A lysine on a loop of the target, a canopy homolog 1-like protein from Enteropneusta, sits among several side chains of a nanobody (VHH) binder. In the starting design, the binder's framework and CDR2 gather around this lysine, CDR1 rests against a tyrosine, and CDR3 follows a later stretch of target loop. Every structure and binding effect described here is predicted by computation, not measured.

Target sequence: MTRMLFQLFVFGLLYLHLAIAKKDMELYCGACLALVDEVEYAINSVDPRETIDVGSFRVLPDGSQKQMKVPYATSEVHLMEVLETVCDQMKDYALHTDPDTDEKSYMRYNNRENEKDKPITLSNVSISADVSKALRIACENIVEDYEDDIIHLFTNKQNNIHYKLCADSAELCNDMEDTPPPKDEL

Starting binder: QVQLQESGGGLVQAGGSLRLSCAVSGSTSSPIIMGWYRQAPGKQREFVASIDLEGDTDYRDSVKGRFTISRDNAKNTVYLQMNSLKPEDTAVYYCNAKIDSSSPTGELVEYWGQGTQVTVSS

This is the structural model for those sequences.
Amino acid sequence: MTRMLFQLFVFGLLYLHLAIAKKDMELYCGACLALVDEVEYAINSVDPRETIDVGSFRVLPDGSQKQMKVPYATSEVHLMEVLETVCDQMKDYALHTDPDTDEKSYMRYNNRENEKDKPITLSNVSISADVSKALRIACENIVEDYEDDIIHLFTNKQNNIHYKLCADSAELCNDMEDTPPPKDEL
Amino acid sequence: QVQLQESGGGLVQAGGSLRLSCAVSGSTSSPIIMGWYRQAPGKQREFVASIDLEGDTDYRDSVKGRFTISRDNAKNTVYLQMNSLKPEDTAVYYCNAKIDSSSPTGELVEYWGQGTQVTVSS
Repeated sequence: MTRMLFQLFVFGLLYLHLAIAKKDMELYCGACLALVDEVEYAINSVDPRETIDVGSFRVLPDGSQKQMKVPYATSEVHLMEVLETVCDQMKDYALHTDPDTDEKSYMRYNNRENEKDKPITLSNVSISADVSKALRIACENIVEDYEDDIIHLFTNKQNNIHYKLCADSAELCNDMEDTPPPKDEL
Repeated sequence: QVQLQESGGGLVQAGGSLRLSCAVSGSTSSPIIMGWYRQAPGKQREFVASIDLEGDTDYRDSVKGRFTISRDNAKNTVYLQMNSLKPEDTAVYYCNAKIDSSSPTGELVEYWGQGTQVTVSS
């Protein structure tokens, strides 16, 4: 009796680990790529000349303390502000299904404010509250789990952040290459 | 055939108001996004306002607080209430609708109206 109850408890713990491992990789890859796109947009929306003072304990030869100025756009302060609300942008995303391979990806169907003048035509897309809600939840989980990695990659102005975060660090995207995504091709 | 018909344009003095309307006909589904764009002579067409099916709105910065977009989903009609009009608001205003065809492949197609002239005199 007591051994059987312990074995049922052990099997229950194993089942829980297997259920956690069954998360939807297509959804989480899509959310990660969209998250990086939205953070990049937020950074590029700030005046590149804007700076913020950061504390420095360096003492100049005359005994005064020097304040350091860093760009605001890629500063940790700005990135933390962006990450508080960035997943709200997932409301503007659609599910795309490649008609030849059935591969799923996520893309904007509602252009950002500074991009509203660009024409949009999308094929093989599904637009629904279920899609955007699932994407938002996945985005929030990624931010929760990888916030430090995201801040590190952007504050150090790393190249290929889509790959470095979503394929390399988080292992959410398979078959990505370490190459920059093409600009202005959507 | 999907068609967009604008109305409500005209001549108004600065500080005045106009209300534009755009009705979408020939669609089996409600447009996912409806909006307004404008084009002054010799300039590129520019975004003014949009509203999605859930009522979330976006505005060009220069019209925020003066223009209000709304929609009536039962009539497939979008409205633009333009208050505190300025001479720089003078343009042809175009209705835009993004409509999801419910075909097996799911196509989001963008449709444009013919435009309605808005002229704001000093």

Numbering is sequential along each chain rather than by an antibody scheme, which makes the target's lysine K116. All edits are in the binder. Each mutant is built from and compared with the baseline, the best design so far, and its edits carry forward only if it replaces that baseline.

## Mutant 1: E107Q, E110M

In CDR3, E107 hydrogen bonds to and lies against target S123, while E110 grazes target P119 and I120. The modelled interaction gets much weaker, and no reliable binding pose emerges. Both edits remove a negative charge, but their effects cannot be separated.

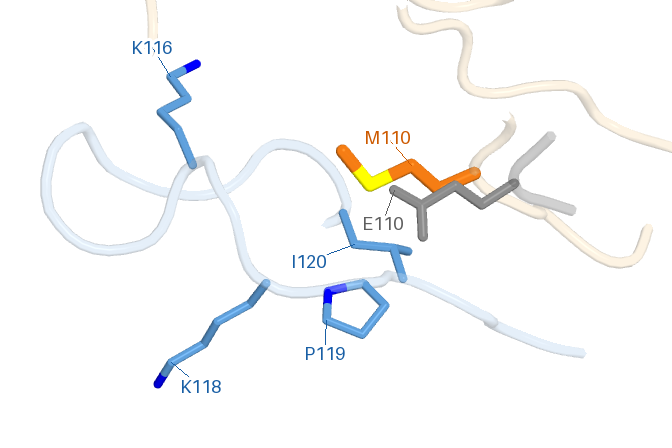
E110M near target K116, K118, P119 and I120, with the old side chain in gray, the new one in orange and target residues in blue. The close-ups each come from a single predicted structure, whose polar contacts are dashed; some don't hold up in repeat predictions, and the text doesn't count them.

## Mutant 2: S50L, T105R

S50 in CDR2 lightly touches target K116, and T105 in CDR3 makes a backbone-to-backbone hydrogen bond with target N124. Together the edits greatly weaken the modelled interaction and leave the pose uncertain. Leucine offers the lysine no polar partner, and the long arginine may disturb CDR3; either could be responsible.

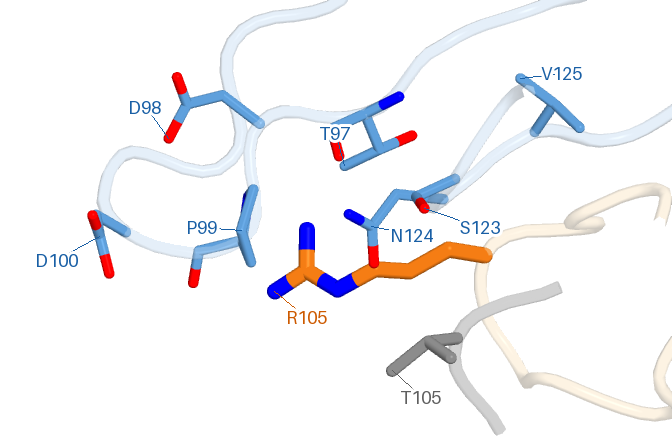
T105R overlaid on the baseline pose, near target residues including S123, N124 and V125.

## Mutant 3: I32L

I32 in CDR1 packs against target Y109. With leucine here, the modelled interaction gets stronger, and the mutant becomes the baseline. L32 rests on target I127 instead. Leucine is the same size as isoleucine but branches farther from the backbone, which probably suits this hydrophobic patch better.

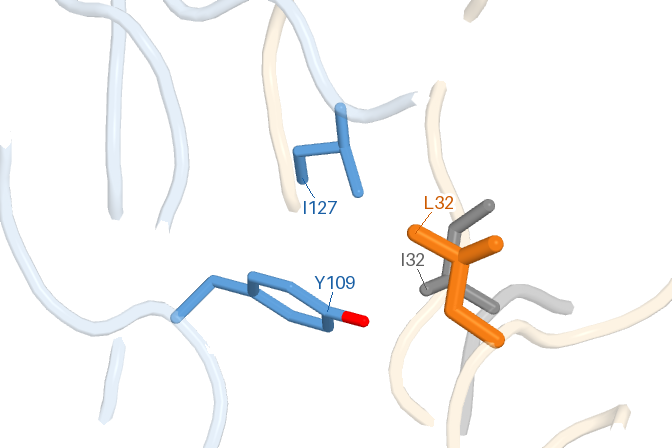
I32L with target Y109 and I127.

## Mutant 4: L32I, K98W, L108P

L32 contacts target I127, and K98 in CDR3 lies against target I120. L108, also in CDR3, packs among target Y109, L122 and I127 and hydrogen bonds backbone to backbone with L122. The modelled interaction is far weaker, with no dependable pose. L32I merely restores the starting residue, so suspicion falls on the bulky tryptophan and on proline, which lacks a backbone NH.

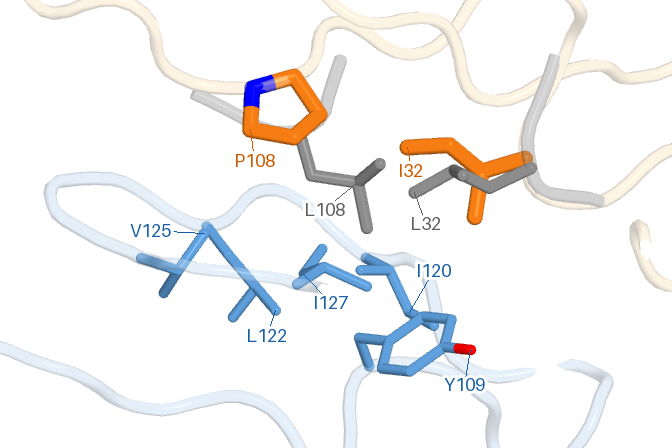
L108P and L32I overlaid on the baseline pose, with target Y109, I120, L122, V125 and I127.

## Mutant 5: L32F, K98F, G106K

L32 and K98 touch target I127 and I120, respectively, while G106 in CDR3 forms backbone hydrogen bonds with target N124 and V125. A much weaker modelled interaction follows, and the binder cannot be placed with confidence. All three edits add bulk, and losing glycine may also restrict the backbone shape that pairs with the target.

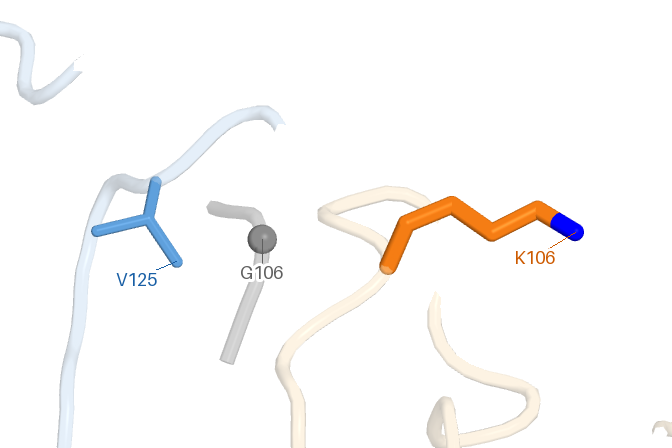
G106K overlaid on the baseline pose, beside target V125.

## Mutant 6: L108F

L108 sits among target Y109, L122 and I127, its backbone bonded to L122. This single edit makes the modelled interaction much weaker, leaving no trustworthy pose. Phenylalanine is also hydrophobic, so its larger, rigid ring may be hard to accommodate in this baseline.

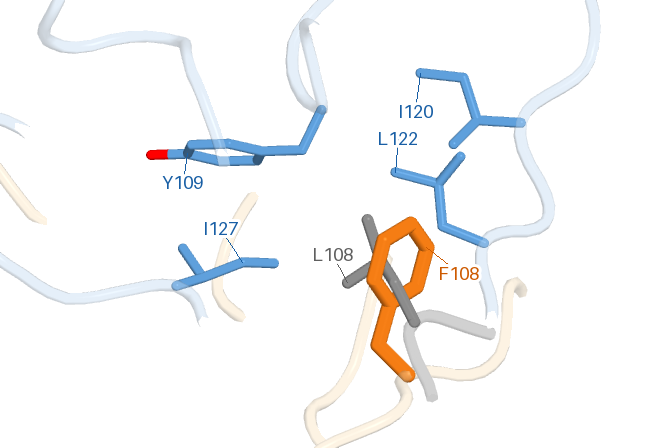
L108F overlaid on the baseline pose, with target Y109, I120, L122 and I127.

## Mutant 7: I33L, T105H

I33 in CDR1 packs against target Y109 and N110, and T105 pairs with the backbone of target N124. The modelled interaction weakens sharply, and the pose is unresolved. Both edits replace a β-branched residue and could alter local backbone shape, though neither is tested alone.

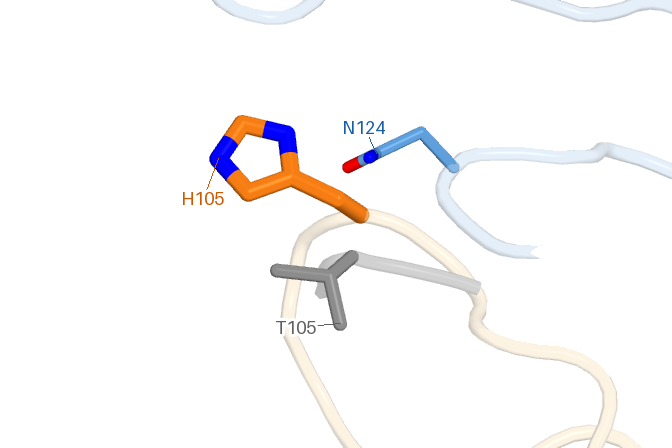
T105H beside target N124.

## Mutant 8: D56E, K98F

D56 in CDR2 forms a salt bridge with K91 on a target helix, and K98 contacts target I120. The result is a far weaker modelled interaction without a reliable pose. Glutamate keeps the charge but may misplace it, while phenylalanine at 98 trades a flexible, charged chain for a stiff ring.

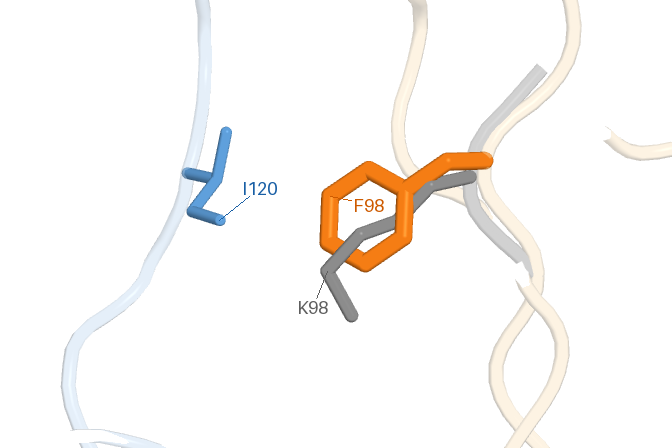
K98F overlaid on the baseline pose, beside target I120.

## Mutant 9: L32Y, S50N, D58S

L32 rests on target I127, and in this baseline S50 hydrogen bonds to target K116. D58 in CDR2 packs against and forms a salt bridge with K116, though it lies near the like-charged target E113. The modelled interaction gets much weaker, with no clear pose. Losing the salt bridge is a plausible cause, but so is enlarging either of the other residues.

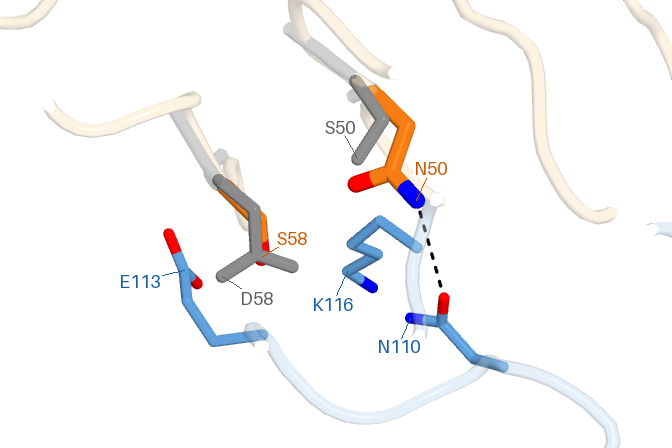
D58S and S50N with target N110, E113 and K116.

## Mutant 10: S50N, Y59S, L108F

S50 bonds to target K116, Y59 in CDR2 just brushes target E113, and L108 packs among target Y109, L122 and I127. Here the modelled interaction is greatly weakened and the binder's placement is doubtful. L108F alone has that effect on this baseline, so little can be learned about the other two edits.

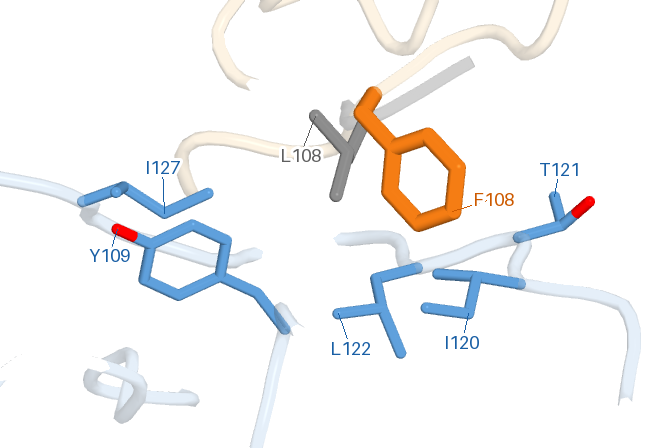
L108F overlaid on the baseline pose, with target Y109, I120, T121, L122 and I127.

## Mutant 11: Y59F, D100Q

Y59 makes only glancing contact with target E113, and D100 in CDR3 has no consistent target contact. The modelled interaction gets much stronger, and both edits enter the baseline. The backbone of F59 hydrogen bonds to E113, Q100 bonds to the backbone of target V125, and binder D56 now packs against target K91. Glutamine is longer than aspartate and can donate a hydrogen bond, which may explain its new contact, but the gain belongs to the pair.

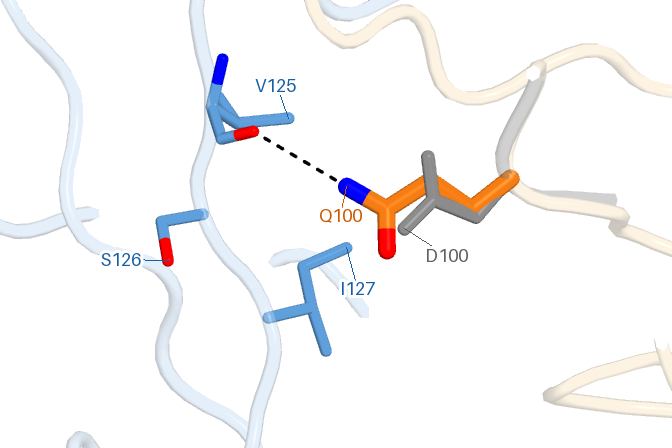
D100Q with target V125, S126 and I127.

## Mutant 12: L32P, D52N, L108P

L32 now touches both target Y109 and I127. D52 in CDR2 forms a salt bridge with target K91 while lying near the acidic target D92, and L108 retains its packing and its backbone bond to target L122. These edits leave the modelled interaction far weaker and the pose undetermined. The prolines may distort two contact loops, and asparagine gives up the salt bridge along with any repulsion.

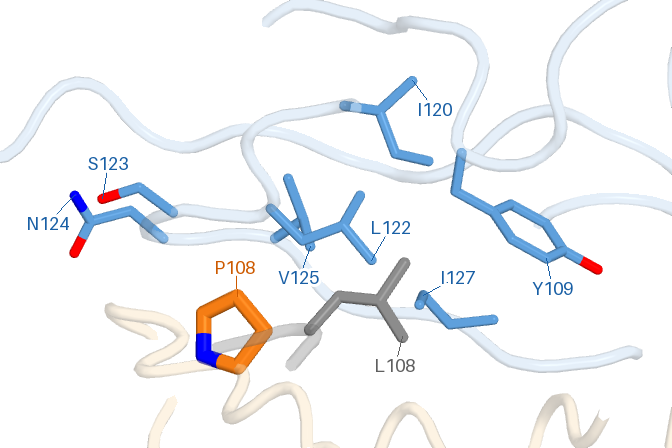
L108P with target residues including Y109, I120, L122 and I127.

## Mutant 13: S50D, F59N, L108F

S50 hydrogen bonds to target K116, the backbone of F59 bonds to target E113, and L108 packs among target Y109, L122 and I127. The modelled interaction gets stronger, making this mutant the baseline.

D50 packs against K116 and gives it another salt bridge, and N59 preserves the backbone bond. F108 keeps the leucine's contacts and adds target I120. Binder E110 gains a hydrogen bond to the I120 backbone, while L32 loses touch with Y109. Since L108F alone greatly weakens the modelled interaction in mutant 6, the ring apparently depends on its context: the accompanying edits, those from mutant 11, or both.

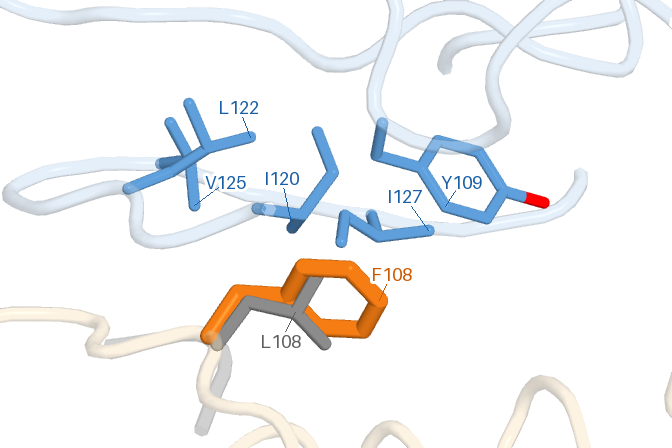
L108F with target Y109, I120, L122, V125 and I127.

## Mutant 14: L32N, D58A, E110D

L32 contacts target I127, D58 lies against target E113 and K116 and forms a salt bridge with the latter, and E110 bonds to the backbone of target I120. The modelled interaction becomes much weaker, and no credible pose remains. Each edit could cost a contact, as asparagine is polar, alanine is uncharged and aspartate has less reach than glutamate.

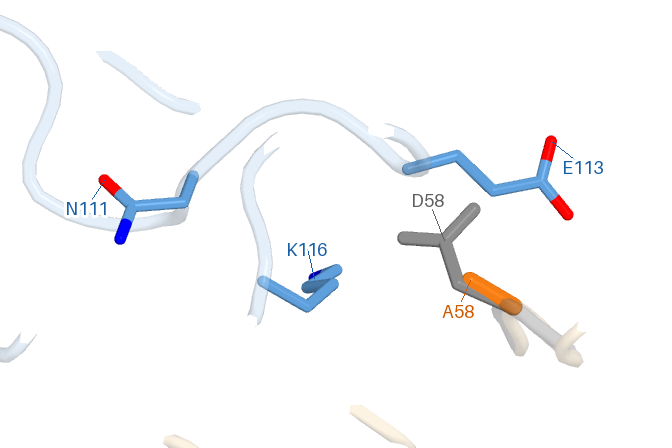
D58A overlaid on the baseline pose, with target N111, E113 and K116.

## Mutant 15: L32K, E110W

L32 packs against target I127, and E110 hydrogen bonds to the backbone of target I120. The pair weakens the modelled interaction greatly and yields no settled pose. A charge beside I127 and a large ring in place of E110 are both plausible liabilities.

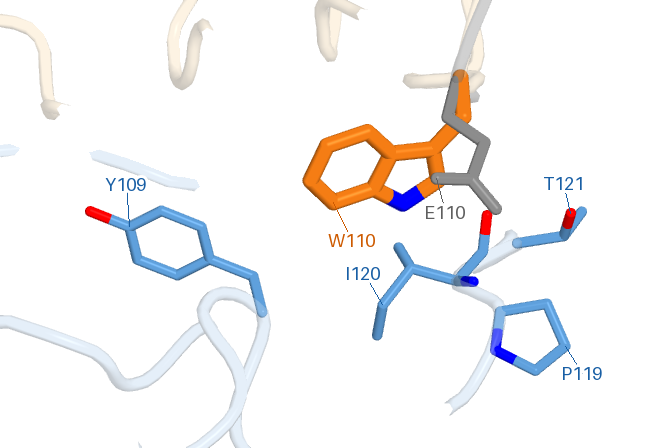
E110W overlaid on the baseline pose, with target Y109, P119, I120 and T121.

## Mutant 16: F108G

F108 packs among target Y109, I120, L122 and I127 and pairs with the L122 backbone. With glycine, the modelled interaction is much weaker and the binder shifts. G108 holds no stable contact, binder Y37 loses its bond to the target K116 backbone, and D50 no longer packs against that lysine. New contacts, including a salt bridge from binder R60 to target D117, do not compensate. The side chain at 108 therefore appears to anchor the pose.

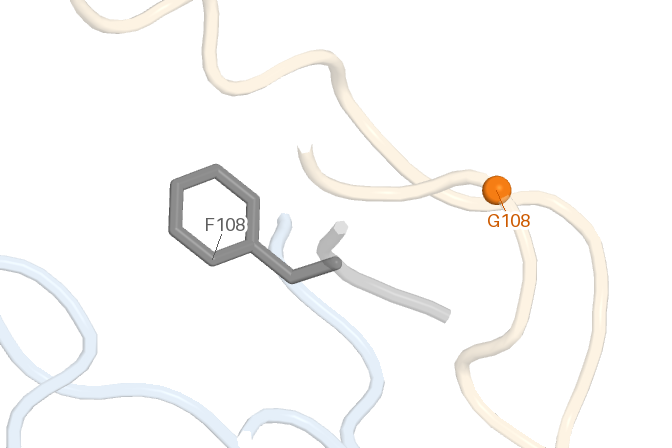
Close-up of F108G with the earlier binder superimposed and no target residues drawn.

## Mutant 17: I33F, Q100R, T105P

I33 packs against target Y109 and N110, Q100 bonds to the backbone of target V125 and touches target I127, and T105 pairs with the backbone of target N124. The modelled interaction gets far weaker, without a convincing pose. Proline may disrupt the backbone pairing, and the two larger side chains may crowd their neighbours.

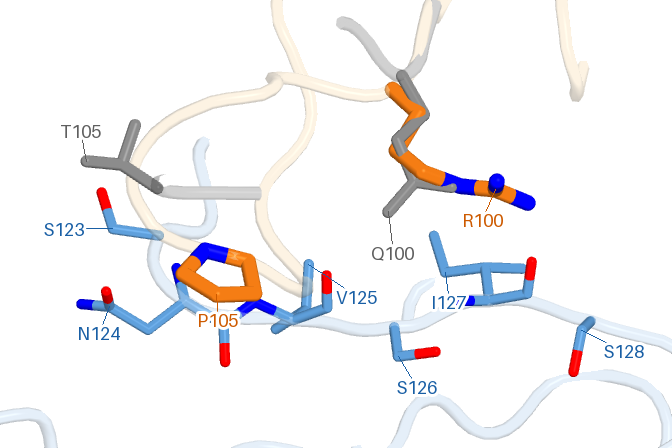
Q100R and T105P overlaid on the baseline pose, with target S123 through S128.

## What the predictions favor

Mutant 13 is the best design overall, with a confidently predicted interface and a much stronger modelled interaction than the start. It carries I32L, S50D, Y59N, D100Q and L108F.

Final binder: QVQLQESGGGLVQAGGSLRLSCAVSGSTSSPLIMGWYRQAPGKQREFVADIDLEGDTDNRDSVKGRFTISRDNAKNTVYLQMNSLKPEDTAVYYCNAKIQSSSPTGEFVEYWGQGTQVTVSS

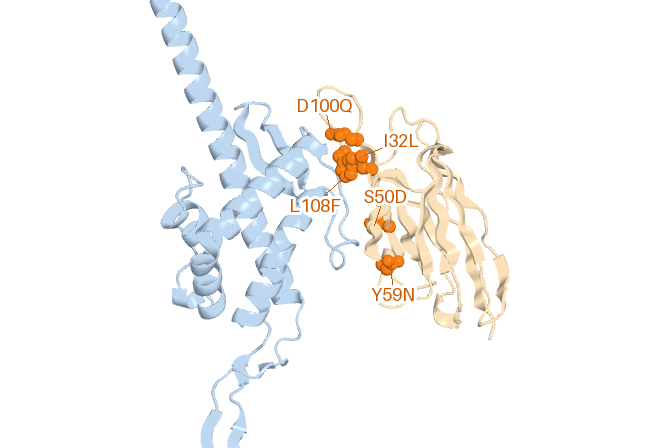
The final complex, with the target in pale blue, the binder in pale orange and the side chains that differ from the start as orange spheres.

The predictions favor a hydrophobic anchor at binder position 108, set among target Y109, I120, L122 and I127. Leucine serves in the earlier baselines, and phenylalanine only in the later context. Beside it, they favor leucine at 32, the most clearly isolated gain, with I33 retained against target Y109 and N110.

The target's lysines are met by binder acids: D50 and D58 at K116, and D52 and D56 at K91. In the binder's framework, Y37 and F47 also hold K116, and K64 pairs with target E113. Along the target's I120 to V125 loop, the favored design uses backbone hydrogen bonds from binder 105, 106 and 108, polar side chains Q100, E107 and E110, and K98 against I120.

The predictions argue most directly against removing the side chain at 108. Prolines in the contact loops, aromatics at 98, aromatic or polar residues at 32, and loss of the acids at 52 or 58 also accompany much weaker modelled interactions, but only alongside other edits, so each is a caution rather than an established cause.